# What a GntR family transcriptional regulator asks of a minibinder

The target is a GntR family transcriptional regulator from a Saprospiraceae bacterium, possibly one domain of the full protein.

Target sequence: MEFKKSLSIFEQIGMSVQENIINESWKEGDRIPSVREFATNVQVNPNTVMRSYTLLQDMGILENRRGIGFFVANGARSRSIQSRKDQFAEEFLPELFKAIDQLGIGWDELKAYYFHWKNKNNHETQQ

Starting binder, 64 residues: SSSDFEELLEDLEELENRKGSREELIKYGVVFIFLLDEGDIDGDDEEDIVKIADYFFKFSARLQ

Computed backbone of the complex, before any changes:
């Protein structure tokens, strides 16, 4: 796992846990690595991992079973997928529209680019 | 599953490897929006969609 400077370590841990759930490396109902095990594996402070696990529990993605550990909650995969989509819409889209406006790129030009990109993929399957 | 999301993910990985321009990243962001708006999204697509979304989230500072 490689940490990017534009995201906090706290956020990157949460994304990594959700990624494992989405790709089903960790299935719903599975026990996941303890806070200490995860922290050791990715070489981060256990307190930071605990913060991430606690947030994911609040989101209904993880479930803490006292004395046993953390588990992938029922419905966690769907909630993780939706959470990532919502974050994209909330964090990326405003910046994208701002950038389009700053560059002076017209909607017709963007639409033409999409059509070209789409047809390129279809064209590769012929001949 | 749809190859459109897989192809976009491949294009983004190639863009990162060659350190492509901010304008190119913006245009791929637009492609993603069009695919999401038009798409018949199935279960196989969802993993790729998340990878693409996370890609843009991590690099949103480049849009500044």
């Amino acid at each position: 796992m490689e940490f990017k400077k534009s995201l906090s370590i706290f956020e990157q841990i949460g994304m990594s846990v959700q990624e494992n759930i989405i790709n089903e490396s960790w299935k719903e109902g599975d026990r996941i690595p303890s806070v200490r095990e995860f922290a050791t594996n990715v070489q981060v402070n256990p307190n930071t991992v605990m913060r991430s696990y606690t947030l994911l529990q609040d989101m209904g993605i993880l479930e803490n079973r006292r004395g046993i550990g953390f588990f992938v909650a029922n419905g966690a995969r769907s909630r993780s997928i939706q959470s990532r989509k919502d974050q994209f819409a909330e964090e990326f889209l405003p910046e994208l529209f701002k950038a389009i406006d700053q560059l002076g790129i017209g909607w017709d030009e963007l639409k033409a680019y999409y059509f070209h990109w789409k047809n390129k993929n279809n064209h590769e399957t012929q001949q | 599953s749809s190859s459109d999301f897989e192809e976009l993910l491949e294009d983004l990985e190639e863009l990162e490897n060659r350190k492509g321009s901010r304008e190119e990243l913006i245009k791929y962001g637009v492609v993603f929006i069009f695919l999401l708006d038009e798409g018949d999204i199935d279960g196989d697509d969802e993993e790729d969609i998340v990878k693409i979304a996370d890609y843009f989230f991590k690099f949103s500072a480049r849009l500044q």

Every structure and every change in binding described here is computed; nothing has been measured.

## 1. Val31 to Glu and Leu63 to Asp

With Val31 to Glu and Leu63 to Asp, the binder may well bind the target far less avidly, according to the prediction. The working design stays the starting binder.

Val31 is in the binder's second helix, where it rests against the target's Tyr113, Tyr114 and Trp117. Leu63, near the end of the third helix, covers Phe92, Glu95 and Leu96 of the target. The mutant gets no reliable modelled placement, so its new contacts can't be described. A likely reason is that both substitutions put a negative charge where a greasy side chain had been, and Asp63 would also sit near the target's own Glu95. The two changes came together, so neither can be blamed alone.

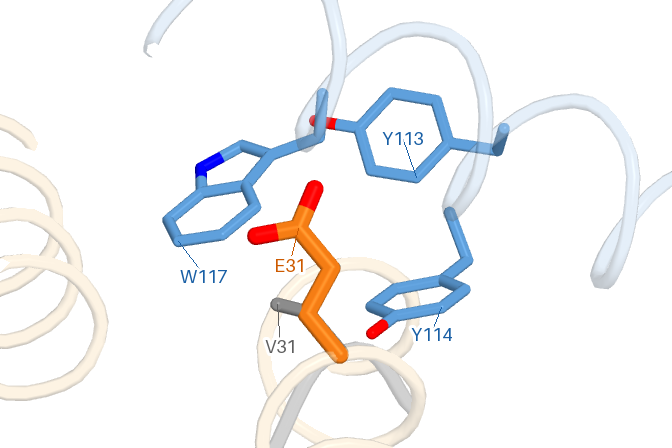
Close-up of Val31 to Glu laid onto the earlier design's pose, with the old side chain gray, the new one orange and the target's Tyr113, Tyr114 and Trp117 blue. Each close-up shows one of several predicted models, with close polar atoms joined by dashes; the text follows the consensus of the predictions, so the two can differ.

## 2. Lys27 to Phe and Glu46 to Leu

Predicted affinity for the target after Lys27 to Phe and Glu46 to Leu: greatly reduced. Neither substitution is kept.

In the working design, Lys27 on helix 2 lies against the target's Tyr113. Glu46, at the start of helix 3, forms a salt bridge with the target's Arg77 and also touches Ile81. The model can't settle on a pose for this mutant, so we only know what was there before. Leucine has no charge to offer Arg77, which may be part of the problem, but the phenylalanine at 27 arrived at the same time and could matter as much.

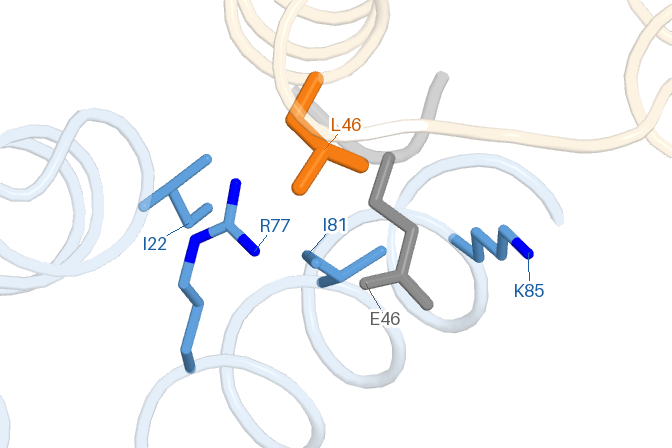
Close-up of Glu46 to Leu, with the target's Ile22, Arg77, Ile81 and Lys85.

## 3. Phe32 to His and Phe59 to Met

Once Phe32 to His and Phe59 to Met are both in place, the binder is predicted to bind the target much more loosely. The working design is unchanged.

Phe32, on helix 2, stacks its bulk against the target's Phe88. Phe59, on helix 3, makes only marginal contact with the target's Lys4. No trustworthy pose comes out for the mutant. Histidine is smaller and more polar than phenylalanine, so it is probably a poorer partner for Phe88. Phe59 had little to lose at the interface itself, though the pair can't be separated on this evidence.

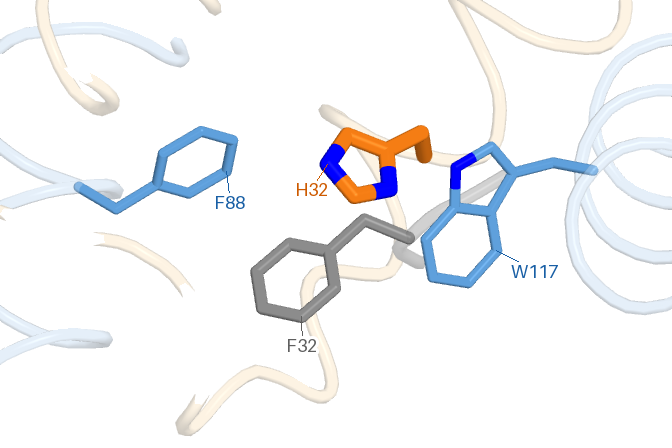
Close-up of Phe32 to His, with the target's Phe88 and Trp117.

## 4. Phe56 to Met and Phe57 to Lys

With Phe56 to Met and Phe57 to Lys, the binder may well bind the target just as before, as far as the model can tell. With no gain to bank, the working design keeps both phenylalanines.

These neighbours sit on helix 3. Phe56 touches the target's Phe88 and Phe92, and Met56 touches the same two. Phe57 covers Leu7, Met15, Gln87 and Glu91 of the target. Lys57 keeps Leu7, gives up Met15, and gains a hydrogen bond to Gln87 and a salt bridge with Glu91. The new polar contacts may roughly pay for the lost greasy one. Nearby, the binder's Lys58 now sits close to the target's Lys4, a like-charge pairing, while Leu63 picks up Ala99.

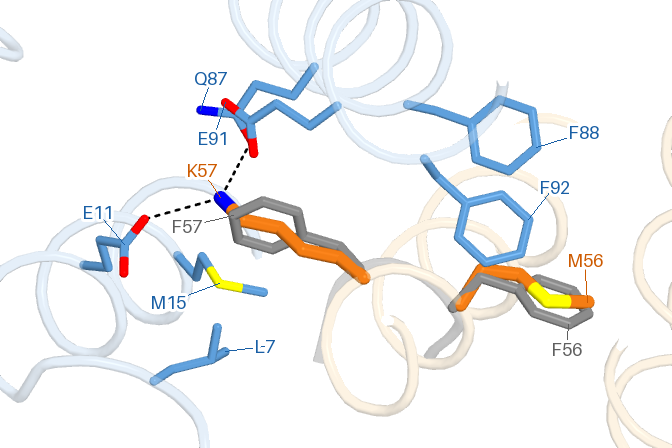
Close-up of Phe57 to Lys and Phe56 to Met, with the target's Leu7, Glu11, Met15, Gln87, Glu91 and the phenylalanines at 88 and 92.

## 5. Leu36 to Phe and Glu46 to Tyr

Predicted affinity for the target after Leu36 to Phe and Glu46 to Tyr: reduced, plainly though not drastically. The working design carries on without them.

Leu36, on helix 2, hardly meets the target's Phe88, whereas Phe36 reaches Lys85. At the start of helix 3, Tyr46 still touches the target's Ile81 but no longer has the salt bridge that Glu46 made with Arg77. Other helix 3 contacts go too: Val50 leaves Ile81, Ala53 leaves Phe88, and Asp54 leaves Met15. The lost charge pairing and the thinner helix 3 contact both fit the weaker prediction, but which substitution caused the shift isn't clear.

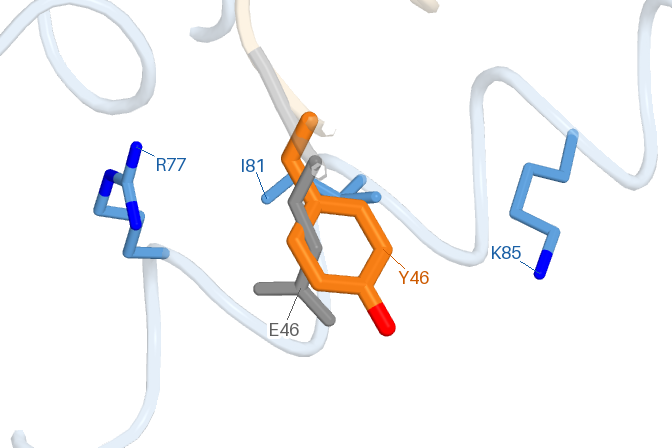
Close-up of Glu46 to Tyr, with the target's Arg77, Ile81 and Lys85.

## 6. Val31 to Met and Glu47 to Asp

Once Val31 to Met and Glu47 to Asp are made, the binder is expected to bind the target more loosely, by a clear margin. Both positions stay as they were.

Met31, on helix 2, meets the same target residues as Val31 did: Tyr113, Tyr114 and Trp117. The visible change at the edited sites is on helix 3, where Glu47 had been lying against the target's Ile22 and Asn23. The shorter Asp47 drops both and forms a salt bridge with Arg77 instead. Phe34 also loses Trp107, and Phe57 loses Glu91. One reading is that a single new charge pair doesn't make up for the contact lost around it.

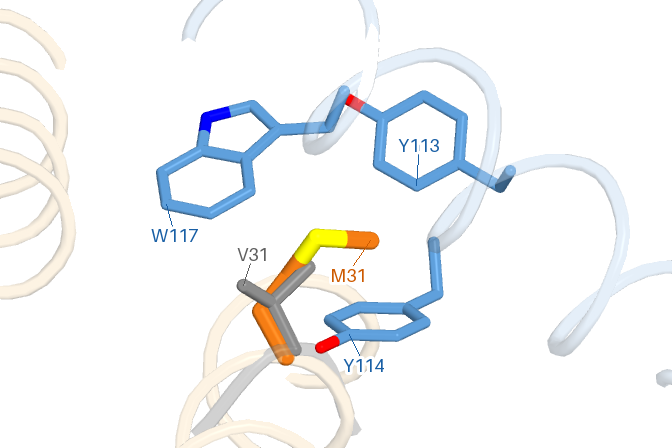
Close-up of Val31 to Met, with the target's Tyr113, Tyr114 and Trp117.

## 7. Asp54 to Arg and Phe57 to Thr

With Asp54 to Arg and Phe57 to Thr, the binder may well bind the target far less avidly, again as a prediction. The working design remains the starting binder.

Asp54, on helix 3, forms a salt bridge with the target's Arg84 and touches Met15. Phe57, one turn further along, covers Leu7, Met15, Gln87 and Glu91. The mutant has no dependable modelled pose. The simplest inference is charge: arginine at 54 would face the target's Arg84, so an attraction becomes a repulsion. Threonine is also much smaller than phenylalanine, and this mutant can't say how much each change contributes.

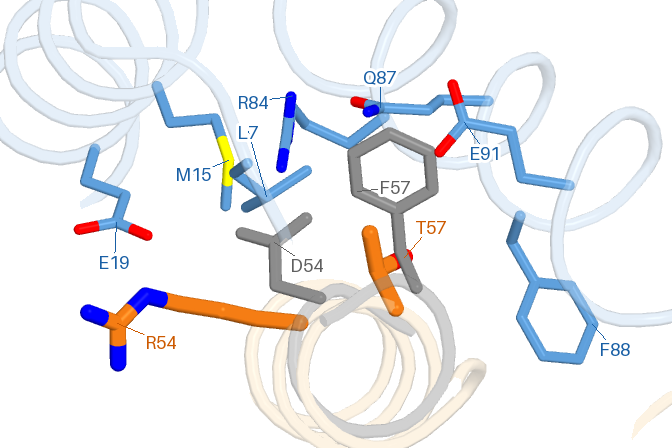
Close-up of Phe57 to Thr and Asp54 to Arg, with the target's Leu7, Met15, Glu19, Arg84, Gln87, Phe88 and Glu91.

## 8. Ala53 to Ile and Lys58 to Tyr

Predicted affinity for the target after Ala53 to Ile and Lys58 to Tyr: improved. Both substitutions go into the working design, and the mutants below are built on it.

Ala53, on helix 3, touches only Phe88 of the target. The larger Ile53 touches Arg84 and Lys85 as well. Lys58 lies against Leu7 and Met15, with its backbone hydrogen-bonded to Ser6. Tyr58 keeps all of that and adds Lys4 and Gln12. There are costs: Glu46 loses its salt bridge with Arg77, and Phe57 trades Leu7 and Met15 for Phe88. The likely gain is simply more side chain against the target at 53 and 58, with the credit shared between them.

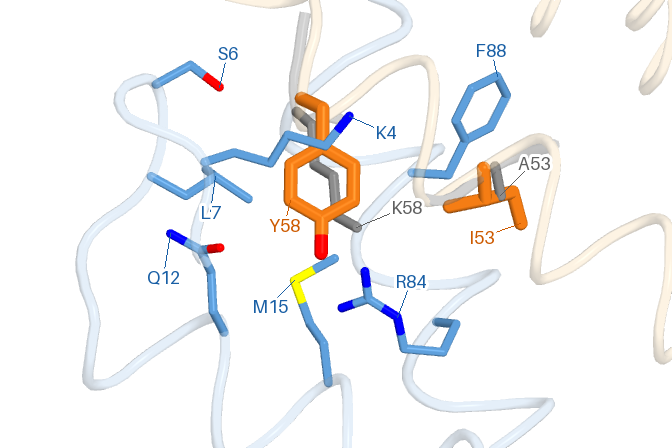
Close-up of Lys58 to Tyr and Ala53 to Ile, with the target's Lys4, Ser6, Leu7, Gln12, Met15, Arg84 and Phe88.

## 9. Ile26 to Gln and Phe34 to Pro

Once Ile26 to Gln and Phe34 to Pro are introduced, the binder is predicted to bind the target much more loosely. The working design keeps Ile26 and Phe34.

Both positions are on helix 2. Ile26 nestles against the target's Leu96, Ala99 and Ile100, while Phe34 covers Trp107, Lys111 and Tyr114. The mutant can't be placed with any confidence. Proline is a poor fit inside a helix, so the substitution at 34 may disturb the helix as well as remove an aromatic ring. Glutamine also brings polarity to a greasy spot, and the two effects are mixed here.

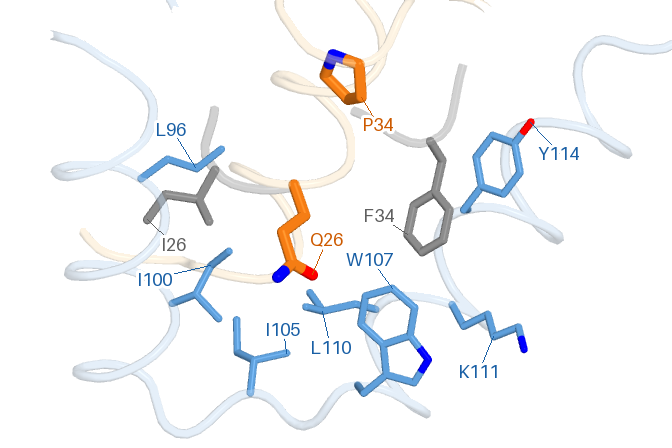
Close-up of Phe34 to Pro and Ile26 to Gln laid onto the earlier design's pose, with the target's Leu96, Ile100, Ile105, Trp107, Leu110, Lys111 and Tyr114.

## 10. Phe34 to Asp and Leu35 to Ile

With Phe34 to Asp and Leu35 to Ile, the binder may well bind the target far less avidly, in the model's estimate. Nothing is carried forward.

Phe34 again faces the target's Trp107, Lys111 and Tyr114. Its neighbour Leu35 touches Tyr114 and Trp117. No clear pose emerges for the mutant. Asp34 could in principle attract Lys111, but it gives up the broad greasy surface that lay against Trp107 and Tyr114, which is the likelier trouble. Leucine to isoleucine is a milder change, though its share remains untested.

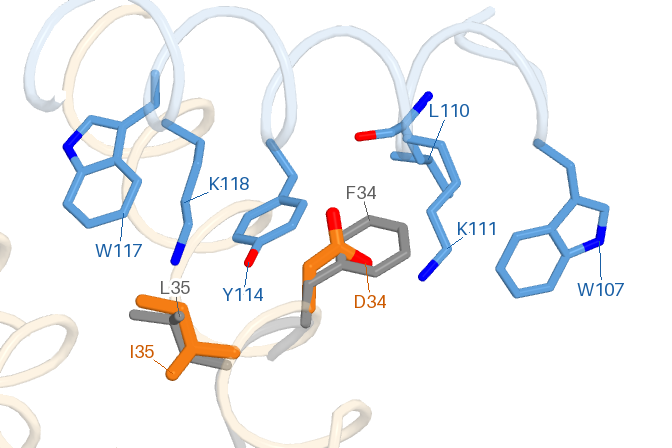
Close-up of Phe34 to Asp and Leu35 to Ile, with the target's Trp107, Leu110, Lys111, Tyr114, Trp117 and Lys118.

## 11. Glu23 to Met and Val30 to Leu

Predicted affinity for the target after Glu23 to Met and Val30 to Leu: greatly reduced. The working design stays put.

Glu23, early in helix 2, only grazes the target's Leu103. Val30, in the middle of the same helix, touches Leu110. The mutant's position on the target is not modelled reliably. Both new side chains are greasy, and Val30 to Leu is a modest increase in size, so the earlier contacts don't explain a drop this large. It is best taken as a warning about the pair, not a rule about either residue.

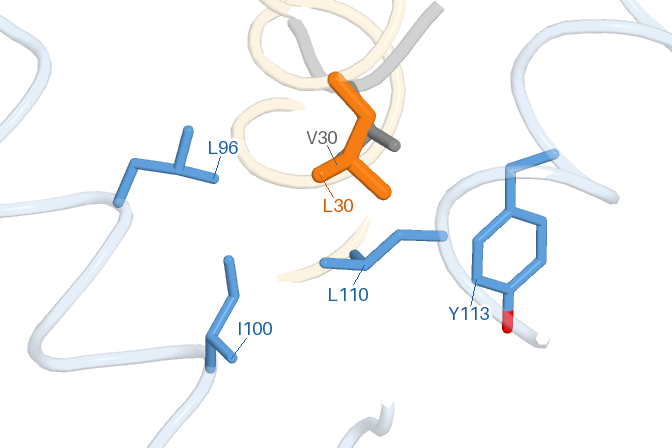
Close-up of Val30 to Leu, with the target's Leu96, Ile100, Leu110 and Tyr113.

## 12. Glu47 to Leu and Phe57 to Met

Once Glu47 to Leu and Phe57 to Met are in, the binder is predicted to bind the target about as before. The working design therefore keeps Glu47 and Phe57.

In the current working design, Glu47 on helix 3 touches the target's Ile22 and Asn23 and forms a salt bridge with Arg77. Leu47 retains only Asn23. Phe57 touches Gln87, Phe88 and Glu91, and Met57 keeps the first and last of these. Contacts are lost at both positions, yet the prediction barely moves, and the contacts alone don't say why.

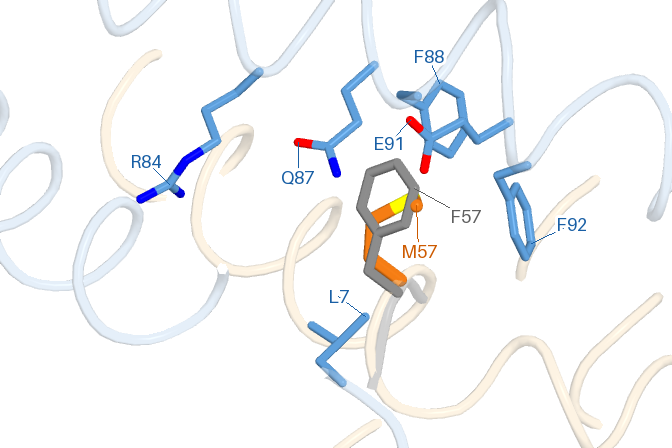
Close-up of Phe57 to Met, with the target's Leu7, Arg84, Gln87, Phe88, Glu91 and Phe92.

## 13. Asp4 to Glu and Val30 to Pro

With Asp4 to Glu and Val30 to Pro, the binder may well bind the target far less avidly, if the prediction holds. The working design is untouched.

Asp4, near the start of helix 1, pairs with the target's Lys118 through a salt bridge. Glutamate carries the same charge, so that substitution looks mild on paper. Val30 is mid-helix and touches Leu110. No believable pose is available for the mutant. Proline tends to break helices, which makes position 30 the more likely source of the loss, although Asp4 to Glu was never tried by itself.

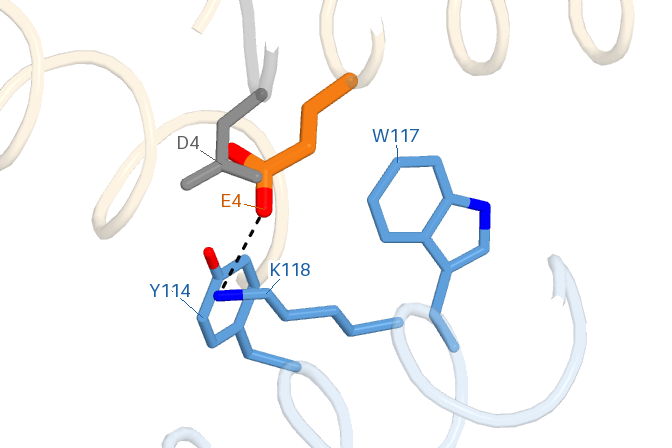
Close-up of Asp4 to Glu, with the target's Tyr114, Trp117 and Lys118.

## 14. Ile53 to Lys and Tyr58 to Arg

Predicted affinity for the target after Ile53 to Lys and Tyr58 to Arg: greatly reduced. Ile53 and Tyr58 both stay.

Ile53 sits against the target's Arg84, Lys85 and Phe88. Tyr58 covers Lys4, Leu7, Gln12 and Met15, with its backbone hydrogen-bonded to Ser6. The mutant can't be docked in a convincing way. Lys53 would bring a positive charge up to Arg84 and Lys85, and that repulsion is a reasonable suspect. Position 58 is harder to judge, since the starting binder had a positively charged lysine there.

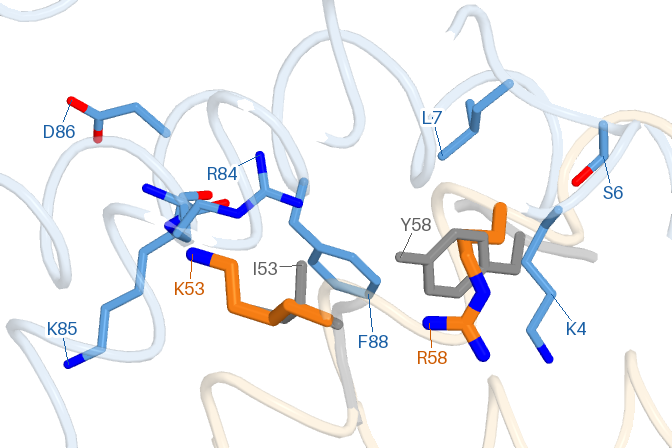
Close-up of Ile53 to Lys and Tyr58 to Arg laid onto the earlier design's pose, with the target's Lys4, Ser6, Leu7, Arg84, Lys85, Asp86 and Phe88.

## 15. Ile26 to Glu and Phe34 to Asn

Once Ile26 to Glu and Phe34 to Asn are combined, the binder is expected to bind the target much more loosely. The working design holds.

Ile26 touches the target's Leu96, Ala99 and Ile100, all nonpolar, and Phe34 covers Trp107, Lys111 and Tyr114. Once more the modelled pose is too uncertain to read. A charged side chain at 26 and a small polar one at 34 both clash in character with what they face, so polarity is the natural inference, without a way to divide the blame.

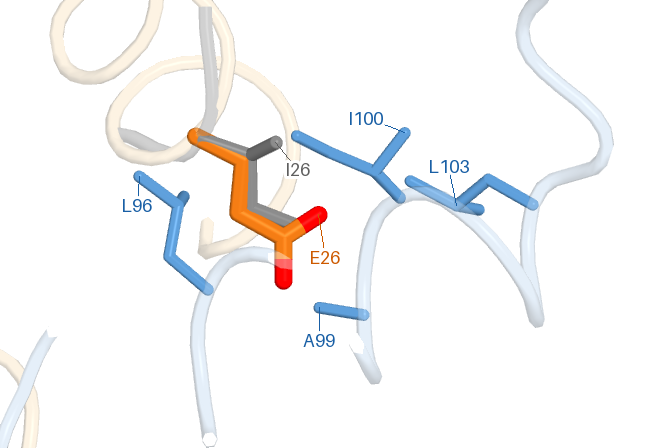
Close-up of Ile26 to Glu laid onto the earlier design's pose, with the target's Leu96, Ala99, Ile100 and Leu103.

## 16. Asp11 to Glu and Phe34 to Trp

With Asp11 to Glu and Phe34 to Trp, the binder may well bind the target just as before, the model suggests. The working design keeps Asp11 and Phe34.

Asp11, on helix 1, hydrogen-bonds to the target's Trp117. Glu11 does the same and also lies against that ring. Trp34 touches the same three residues as Phe34: Trp107, Lys111 and Tyr114. Both substitutions preserve the character of the original side chain, acidic for acidic and aromatic for aromatic, which probably explains the flat result.

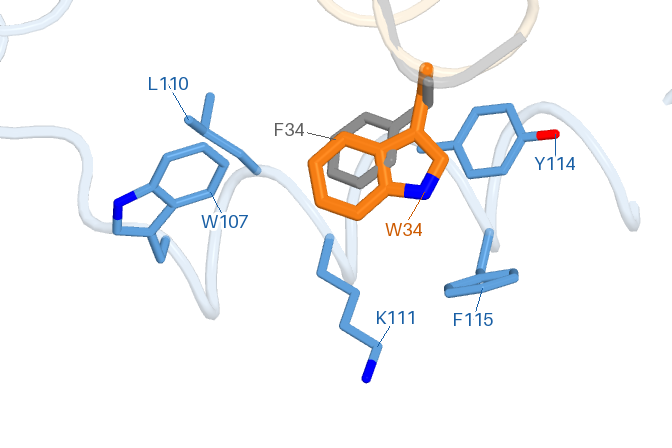
Close-up of Phe34 to Trp, with the target's Trp107, Leu110, Lys111, Tyr114 and Phe115.

## 17. Phe57 to Leu and Ser60 to Lys

Predicted affinity for the target after Phe57 to Leu and Ser60 to Lys: improved. Both substitutions join the working design.

Phe57 touches Gln87, Phe88 and Glu91 of the target, while Leu57 keeps only Gln87. Ser60, near the end of helix 3, has no lasting contact with the target. Lys60 lies against Glu91 and Phe92 and forms a salt bridge with Glu91. Leu63 also regains Leu96. The new charge pair is the likeliest source of the gain, though the leucine at 57 came with it and may contribute.

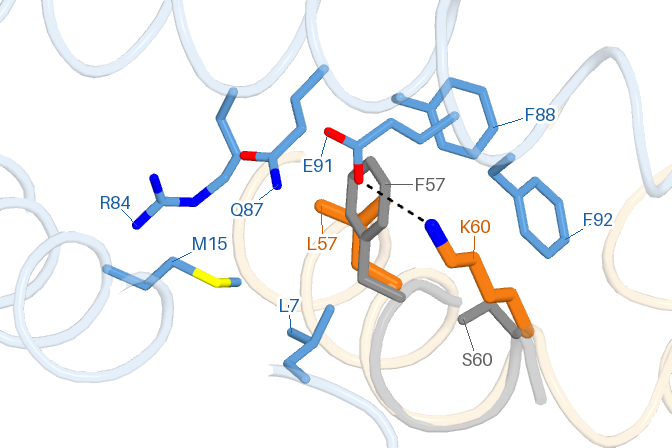
Close-up of Phe57 to Leu and Ser60 to Lys, with the target's Leu7, Met15, Arg84, Gln87, Phe88, Glu91 and Phe92.

## The best design and what this target wants

The best design overall is this last one, with Ala53 to Ile, Phe57 to Leu, Lys58 to Tyr and Ser60 to Lys. It is predicted to bind far better than the starting binder.

Final binder: SSSDFEELLEDLEELENRKGSREELIKYGVVFIFLLDEGDIDGDDEEDIVKIIDYFLYFKARLQ

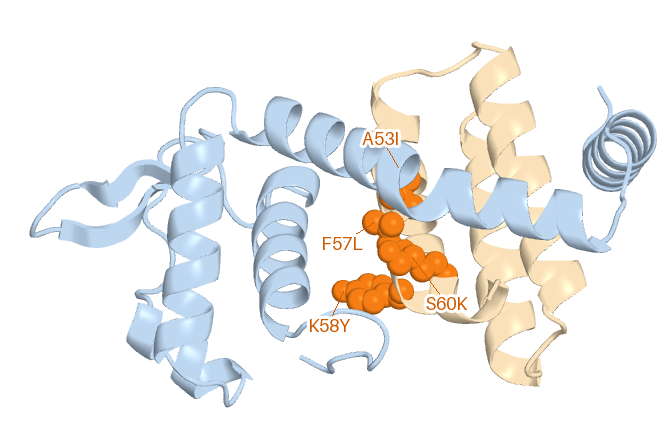
The whole final complex, with the target pale blue, the binder pale orange and the side chains that differ from the start shown as orange spheres.

The predictions favor a greasy face on helix 2. Ile26, Val31 and Phe34 meet nonpolar and aromatic target residues, and every mutant with a polar or charged side chain at one of them is predicted to do far worse. Position 34 seems to want an aromatic: tryptophan is tolerated, while aspartate, asparagine and proline all appear in failing pairs. Keep Val30 too, as both mutants that change it fall sharply, and avoid proline within this helix.

On helix 3, position 53 favors a bulky nonpolar side chain and probably not a positive one, because Arg84 and Lys85 are close. Tyrosine looks good at 58. An acid at 54 suits Arg84, and a lysine at 60 suits Glu91. Position 57 is more forgiving: lysine, methionine and leucine all appear in mutants that hold or gain, and only threonine appears in one that fails. Acids at 46 and 47 can pair with the target's basic residues, but the evidence is mixed, since leucine at 47 costs nothing in its pair.

On helix 1, acids suit Lys118 at position 4 and Trp117 at position 11, where either acid seems to serve. Most substitutions were tested in pairs, so treat these as leanings, and test single changes before relying on any one of them.